A methionine on one helix marks the binding site of the target, a helicase superfamily 3 single-stranded DNA/RNA virus domain-containing protein, possibly represented here by just one domain. With nearby nonpolar residues it forms a hydrophobic patch bordered by charged side chains. The binder is a nanobody, and both chains are numbered sequentially. All structures and binding outcomes below are computed predictions, and none has been measured.

Target sequence: MVKLLIGKKGSGKTKTMLALANEMVEDSKGSVIFINKNQRLMCDLKHKIRVVCMEDFKHITNSDEYIGFIYGIISSDHDIETVFIDSILKHADIHEDNIPEFLDRLKKISNRYDIEFVVSLSVEKERLKTIDLSQFEILN

Starting nanobody: EVQLVESGGGLVQAGGSLRLFCAASGFTVSGYLIAWLRQAPGKRREWVALIIISGETLYADSVKDRFTISRDNAKNTVSLQMNSLKPEDTAIYFCARGFTRFAGLWGQGTQVTVSS

Modelled complex:
């Protein structure tokens, strides 16, 4: 399944994403991956969580390459249970106009490989009326 | 042995209220993320509400402003106050340590039925 944490920039979404990851990982039977843009979060995540910083992969510039990167992570670790993606609209060319299509691709990966995705989005809830996210679980 | 046990389910008319309880044994609820999830007939189990260690709470959009999750550390319980109930709230309600289908510990569930 794909779960979404949605809110304005500065609404505390990253703090909440960190808490969710840290507080679930102790009971996880599989791997927990946390994908963000920079390495500032490594000190805030428990050592059992694998952190992926997209600034280390600057050649990934579009959604197809990003999906390919996700498949690469999955291929290297067959025990992945949950993947957190913080601030997805800051990654590659992912934006409000193409986010429903991108999240649907994550949902297909989730169903095929039995993986949960938890994704944070910086957008106002009022803007959600123009973006069809009805097939995803909203956390807030 | 660690355990979660739900209670408080039942039959209620639309517009009514119900309070669910999740009792923990073998661990302290204040040290973990605790969530409520629900499963309606023929549907996937969906997330409803959670409380993290700090006491911050999150709610599914479908229940926001109608449901309240709270934690009672003295009784070692987490509860779900459900107000303004609708027929679409009819489901088996589960408490869990975790908020995805991969949660490490589940209760057996309690039935909530909302009649029109």
């Amino acid at each position: 399944m794909v779960k979404l944490l949605i809110g304005k920039k500065g609404s505390g979404k990253t703090k909440t994403m960190l808490a969710l990851a840290n507080e679930m990982v102790e009971d996880s039977k599989g791997s927990v991956i946390f994908i963000n843009k920079n390495q500032r979060l490594m000190c805030d995540l428990k050592h059992k969580i694998r952190v992926v910083c997209m600034e280390d992969f600057k050649h990934i510039t579009n959604s197809d390459e990003y999906i390919g990167f996700i498949y690469g992570i999955i291929s290297s670790d067959h025990d992945i249970e949950t993947v957190f993606i913080d601030s997805i609209l800051k990654h590659a060319d992912i934006h409000e106009d193409n986010i429903p299509e991108f999240l649907d691709r994550l949902k297909k990966i989730s169903n095929r490989y039995d993986i949960e995705f938890v994704v944070s989005l910086s957008v106002e809830k009022e803007r959600l009326k123009t973006i069809d996210l009805s097939q995803f679980e909203i956390l807030n | 042995e660690v355990q979660l046990v739900e209670s408080g389910g039942g039959l209620v008319q639309a517009g009514g209220s119900l309070r669910l309880f999740c009792a923990a044994s073998g661990f302290t609820v204040s040290g973990y993320l605790i969530a409520w999830l629900r499963q309606a007939p023929g549907k996937r189990r969906e997330w409803v509400a959670l409380i993290i260690i700090s006491g911050e709470t999150l709610y599914a959009d479908s229940v926001k402003d109608r449901f309240t999750i709270s934690r009672d550390n003295a009784k070692n319980t987490v509860s779900l106050q459900m107000n303004s109930l609708k027929p679409e709230d009819t489901a088996i309600y589960f408490c869990a340590r975790g908020f995805t289908r991969f949660a490490g510990l589940w209760g057996q569930g309690t039935q909530v039925t909302v009649s029109s």

Each step mutates the parent sequence, the best design so far, and is compared with it. A variant that improves on the parent replaces it.

The first step, L33N/Y59F/F102R, ranks far worse. In the parent, L33 of CDR1 rests on target L20 and E23, Y59 of CDR2 pairs its backbone with target L139, and F102 of CDR3 lies against target E81, D114 and E116. The variant cannot be placed reliably. Polar asparagine may suit L20 poorly, but the mutations cannot be judged separately.

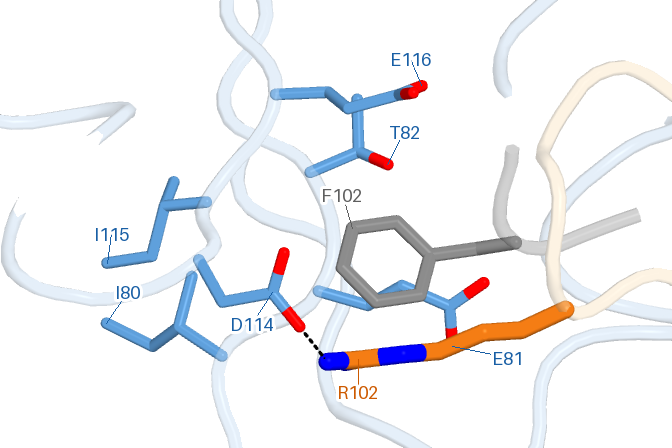
F102R near target E81, D114 and E116, with the old side chain gray, the new one orange and target residues blue. Throughout, dashed lines are the polar contacts of just the one model drawn; a bond that most other predictions lack is treated as absent in the text.

With L58Y/F99E/R101Y, computed binding drops sharply and the binding mode becomes uncertain. L58 of CDR2 originally touches target L139. In CDR3, F99 fills the patch formed by target K3, L20, M24, F84, V118 and L139, while R101 forms salt bridges to target D114 and E116. The variant thus gives up both hydrophobic bulk and a complementary charge.

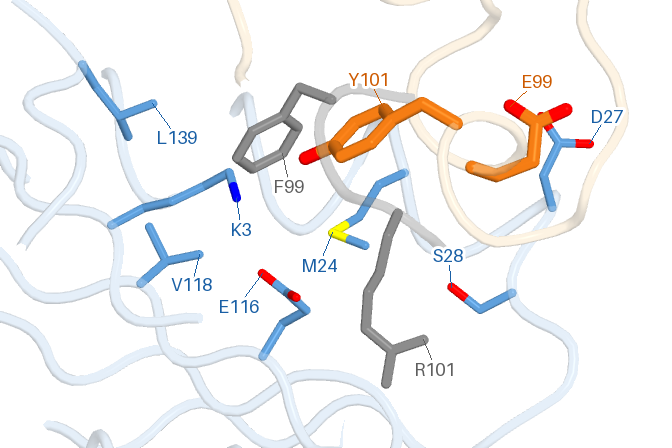
F99E/R101Y overlaid on the parent's pose, near target K3, M24, E116 and V118.

F99E alone is also far inferior by the score, again without a dependable complex. This mutation therefore suffices to disrupt the modelled interface, probably because a carboxylate is costly to bury among leucine, methionine and valine side chains.

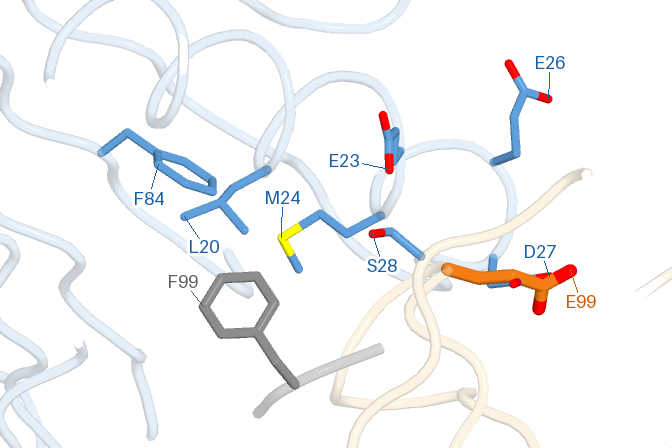
F99E overlaid on the parent's pose, near target L20, M24 and F84.

The CDR2 pair L50F/L58I ranks much worse. The parent's leucines meet target L20 and L139, respectively, whereas the variant finds no settled position. Both replacements remain hydrophobic, so the likely problem is shape, whether the larger ring or the branch close to the backbone.

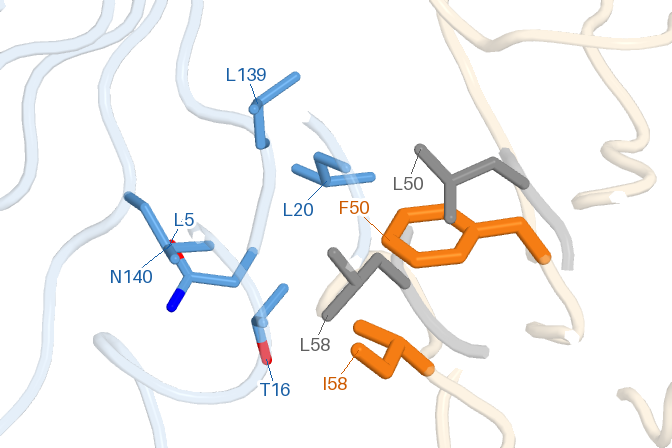
L50F/L58I near target T16, L20 and L139.

E56Q/F99W is predicted to bind more tightly and becomes the parent. In CDR2, Q56 keeps the hydrogen bond to target T16 without the negative charge. W99 retains target K3, M24 and V118 but leaves L20, F84 and L139. Elsewhere, framework R44 gains a salt bridge to target D114 and binder L58 reaches L20, while backbone hydrogen bonds to target E137 and L139 disappear. The nanobody seems to settle differently, and neither mutation can take sole credit.

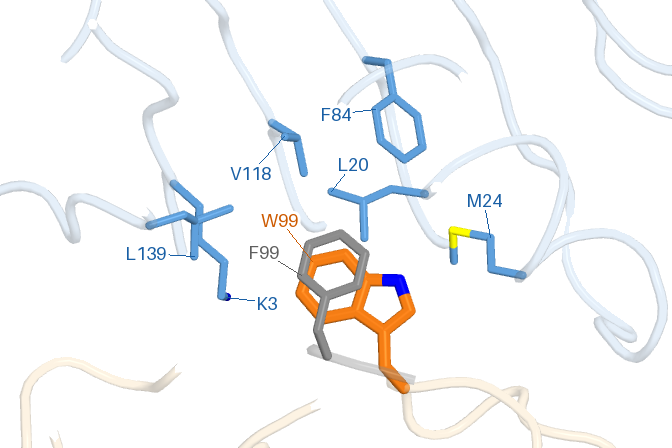
F99W among target K3, L20, M24, F84, V118 and L139.

The modelled interaction gets stronger with I52L, which is carried forward. This CDR2 side chain previously touched only target E23 and now reaches L20 too, although binder L50 and L58 lose that contact. W99 gains a hydrogen bond to target T82, and F102 meets target K29 and D79. Leucine branches farther from the backbone than isoleucine, which may fit the helix surface better.

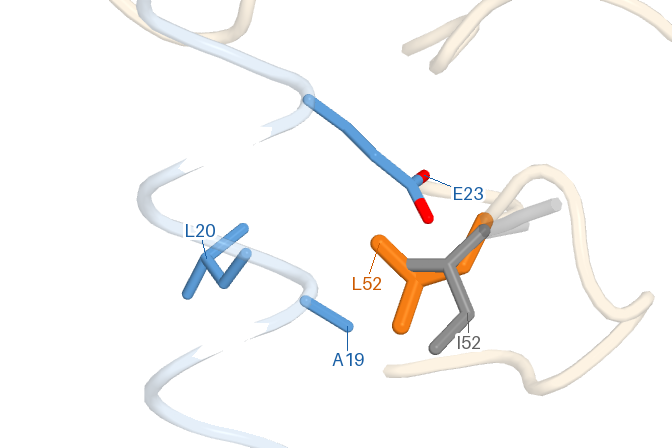
I52L beside target A19, L20 and E23.

F102H leaves computed binding essentially unchanged, and the parent stays. Histidine preserves the backbone hydrogen bond with target K29 and the contact with E81, but no longer leans on K29, G30 or D79. Small gains elsewhere, such as L52 reaching target A19, may compensate. This polar edge apparently does not require phenylalanine.

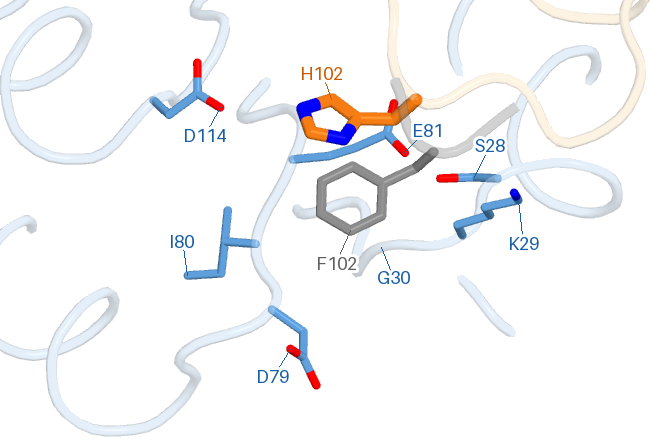
F102H near target K29, G30, D79 and E81.

L52M/W99F/G104K is predicted to bind much more weakly. M52 adds contact with target A19, and F99 regains F84 while losing the hydrogen bond to T82. In CDR3, where glycine only grazed target D27, K104 engages the loop from E26 to K29. However, framework R44 and D61 let go of target D114 and E137. Those losses may outweigh the gains, though no single mutation can be blamed.

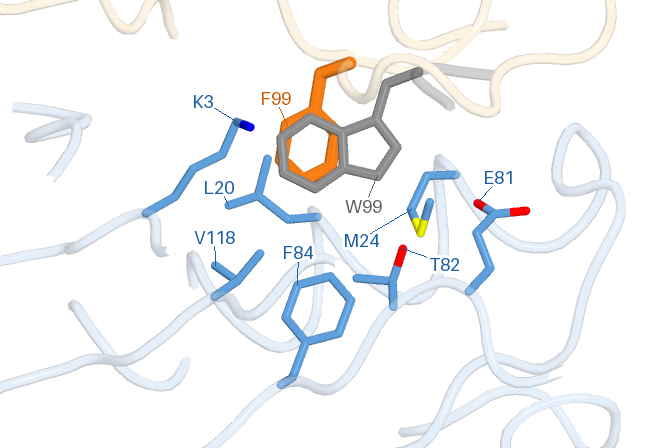
W99F among target L20, M24, T82, F84 and V118.

G31S/F102R/G104K is superior by the score and becomes the parent. Position 31 in CDR1 makes no lasting contact before or after. R102 keeps the backbone bond with target K29 and adds a salt bridge to D79. K104 hydrogen-bonds to the backbone of target E26 and D27 and lies along D27 to K29, despite the like charge of target K48 nearby. Positive charge plausibly suits these acidic loops, although the individual contributions are unresolved. F102R and G104K each appeared in an earlier losing variant, which shows how a combination can conceal an acceptable mutation.

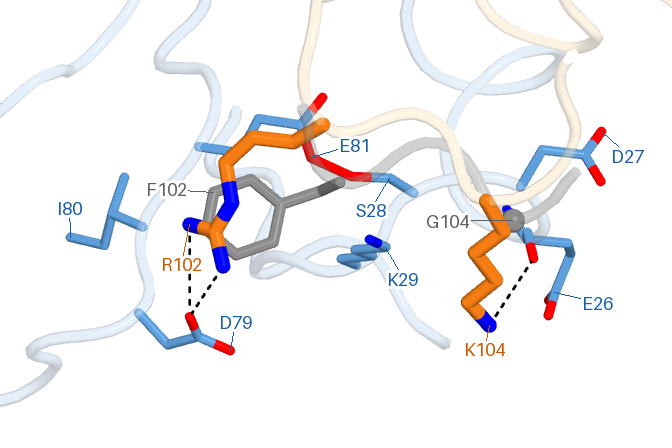
F102R/G104K near target E26, D27, K29, D79 and E81.

Y59G ranks about level with the parent and is not retained. Tyrosine and glycine alike only brush target I138 and L139, so the ring appears dispensable in this pose.

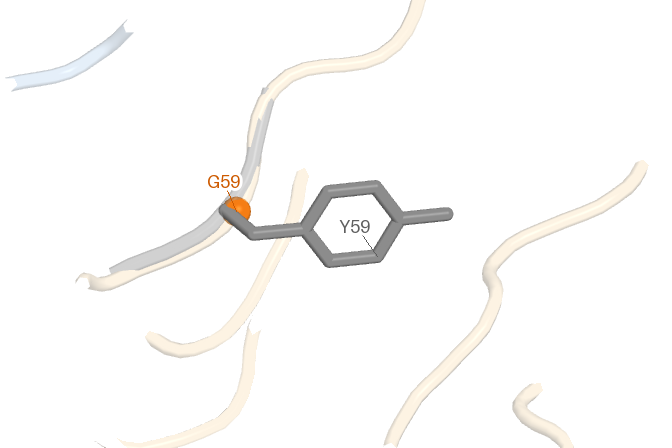
Y59G, with no target residue close enough to be drawn.

Computed binding goes down steeply with L33V/Q56L/Y59D. The shorter V33 keeps target E23 but loses L20, and L56 touches target T16 without the former hydrogen bond. D59 restores backbone pairing with target L139, yet binder D61 loses its bonds to E137 and I138. Reduced cover of L20 and the missing polar contacts are all plausible causes.

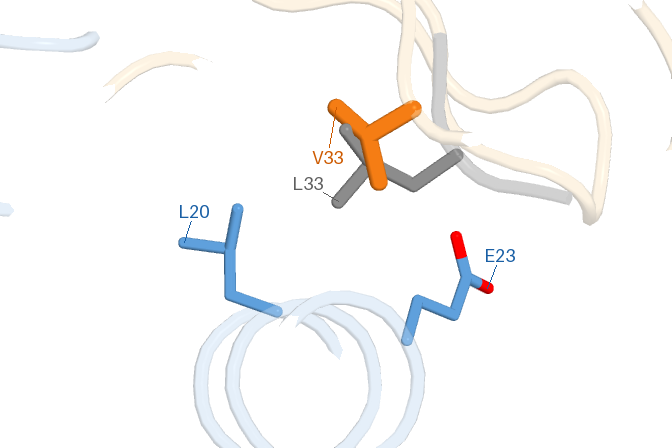
L33V beside target L20 and E23.

L52I/G98L/K104F ranks far below the parent and yields no trustworthy arrangement. It reverses the favorable change at 52, puts a bulky residue at a CDR3 glycine that skims target D27, and replaces the lysine lying along target E26 to K29 with a nonpolar ring. Crowding or altered loop shape could contribute.

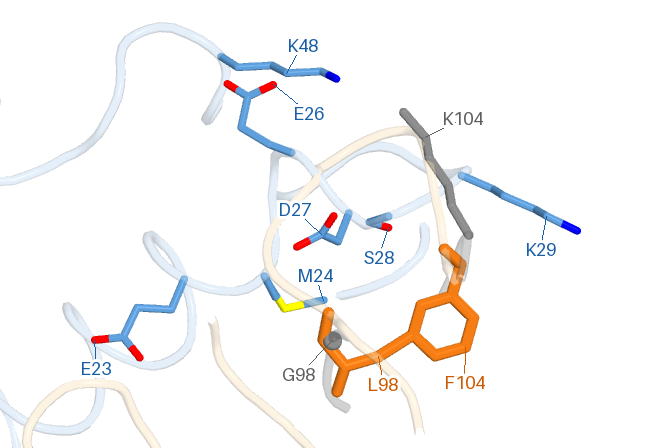
G98L/K104F overlaid on the parent's pose, near target E26, D27, K29 and K48.

I53S makes no appreciable difference to the score, so the parent is kept. The backbone of this CDR2 residue still hydrogen-bonds to target E23, and serine trades isoleucine's packing for a further hydrogen bond to that glutamate. The exchange appears roughly even.

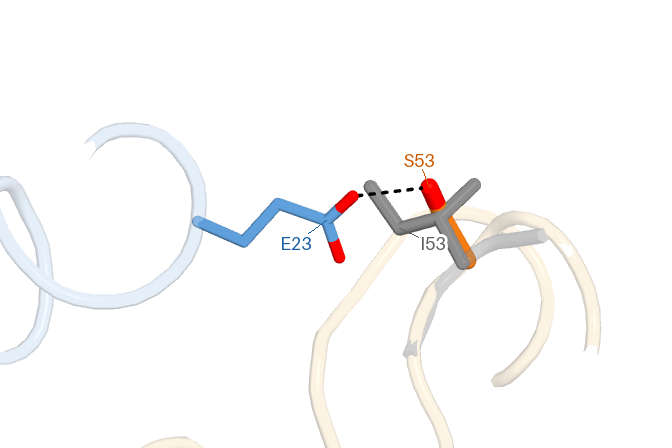
I53S beside target E23.

For L52T/R97Y/T100S, the modelled interaction gets far weaker, with no reliable placement. Threonine offers less nonpolar surface than L52 did to target A19, L20 and E23. In CDR3, tyrosine cannot reproduce R97's salt bridge to target D27, and serine trims the T100 side chain that meets target E81. Their separate effects are unknown.

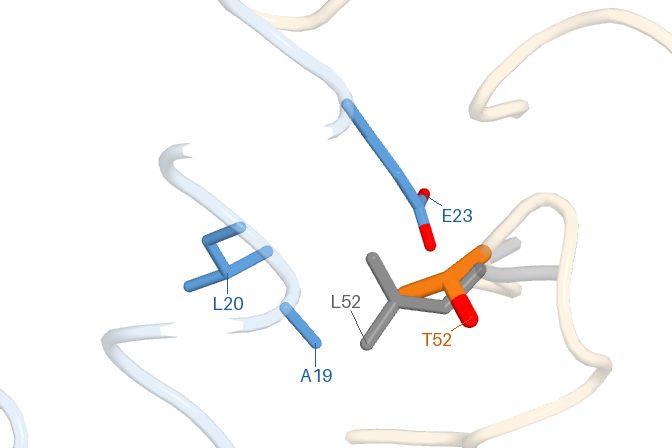
L52T beside target A19, L20 and E23.

T100Y on its own is greatly inferior by the score. Threonine touches and hydrogen-bonds to target E81, whereas tyrosine abandons it and lies against E116. The ring is probably too large to keep that polar fit beside W99.

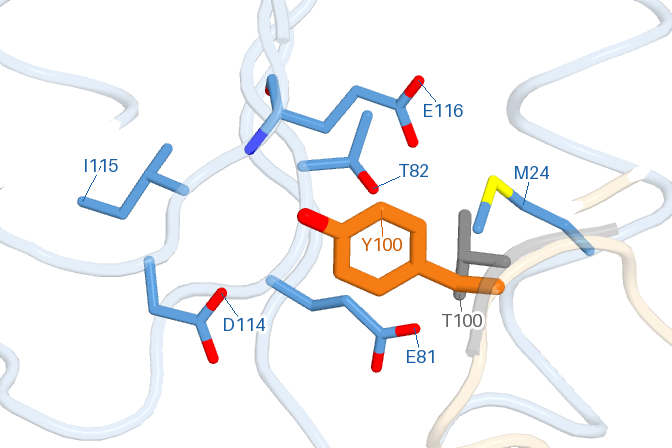
T100Y near target E81, T82, D114 and E116.

The best design overall carries G31S/I52L/E56Q/F99W/F102R/G104K. It ranks far better than the starting nanobody, and its interface is predicted with confidence.

Final nanobody: EVQLVESGGGLVQAGGSLRLFCAASGFTVSSYLIAWLRQAPGKRREWVALILISGQTLYADSVKDRFTISRDNAKNTVSLQMNSLKPEDTAIYFCARGWTRRAKLWGQGTQVTVSS

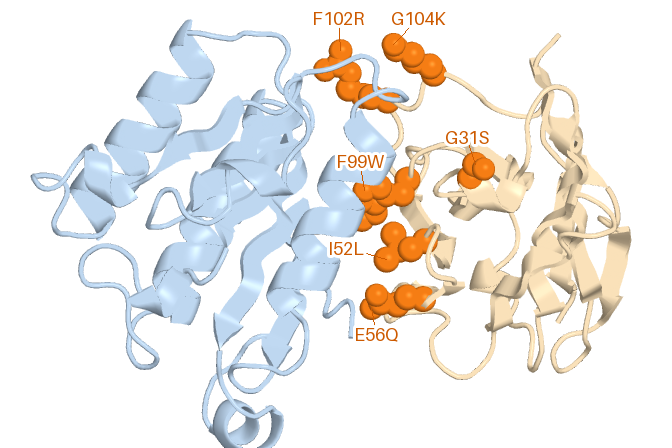
The final complex, with the target pale blue, the binder pale orange and side chains that differ from the start shown as orange spheres.

The predictions favor a hydrophobic center with polar, largely basic surroundings. Binder position 99 calls for an aromatic side chain against target M24 and V118, with tryptophan in the best design. Leucines at 33, 50, 52 and 58 cover target L20 and its neighbors. Arginines at 44, 97, 101 and 102 answer target D114, D27, E116 and D79, while K104 follows the loop from E26 to K29. Q56 and T100 supply hydrogen bonds to target T16 and E81, and framework D61 and K64 hold the backbone around E137 and I138. Positions 53, 59 and 102 tolerate the single substitutions tried. The clearest things to avoid are an acid at 99 and a bulky ring at 100, and, on the less direct evidence of combined mutations, reshaping the leucine cluster or removing the basic residues of CDR3.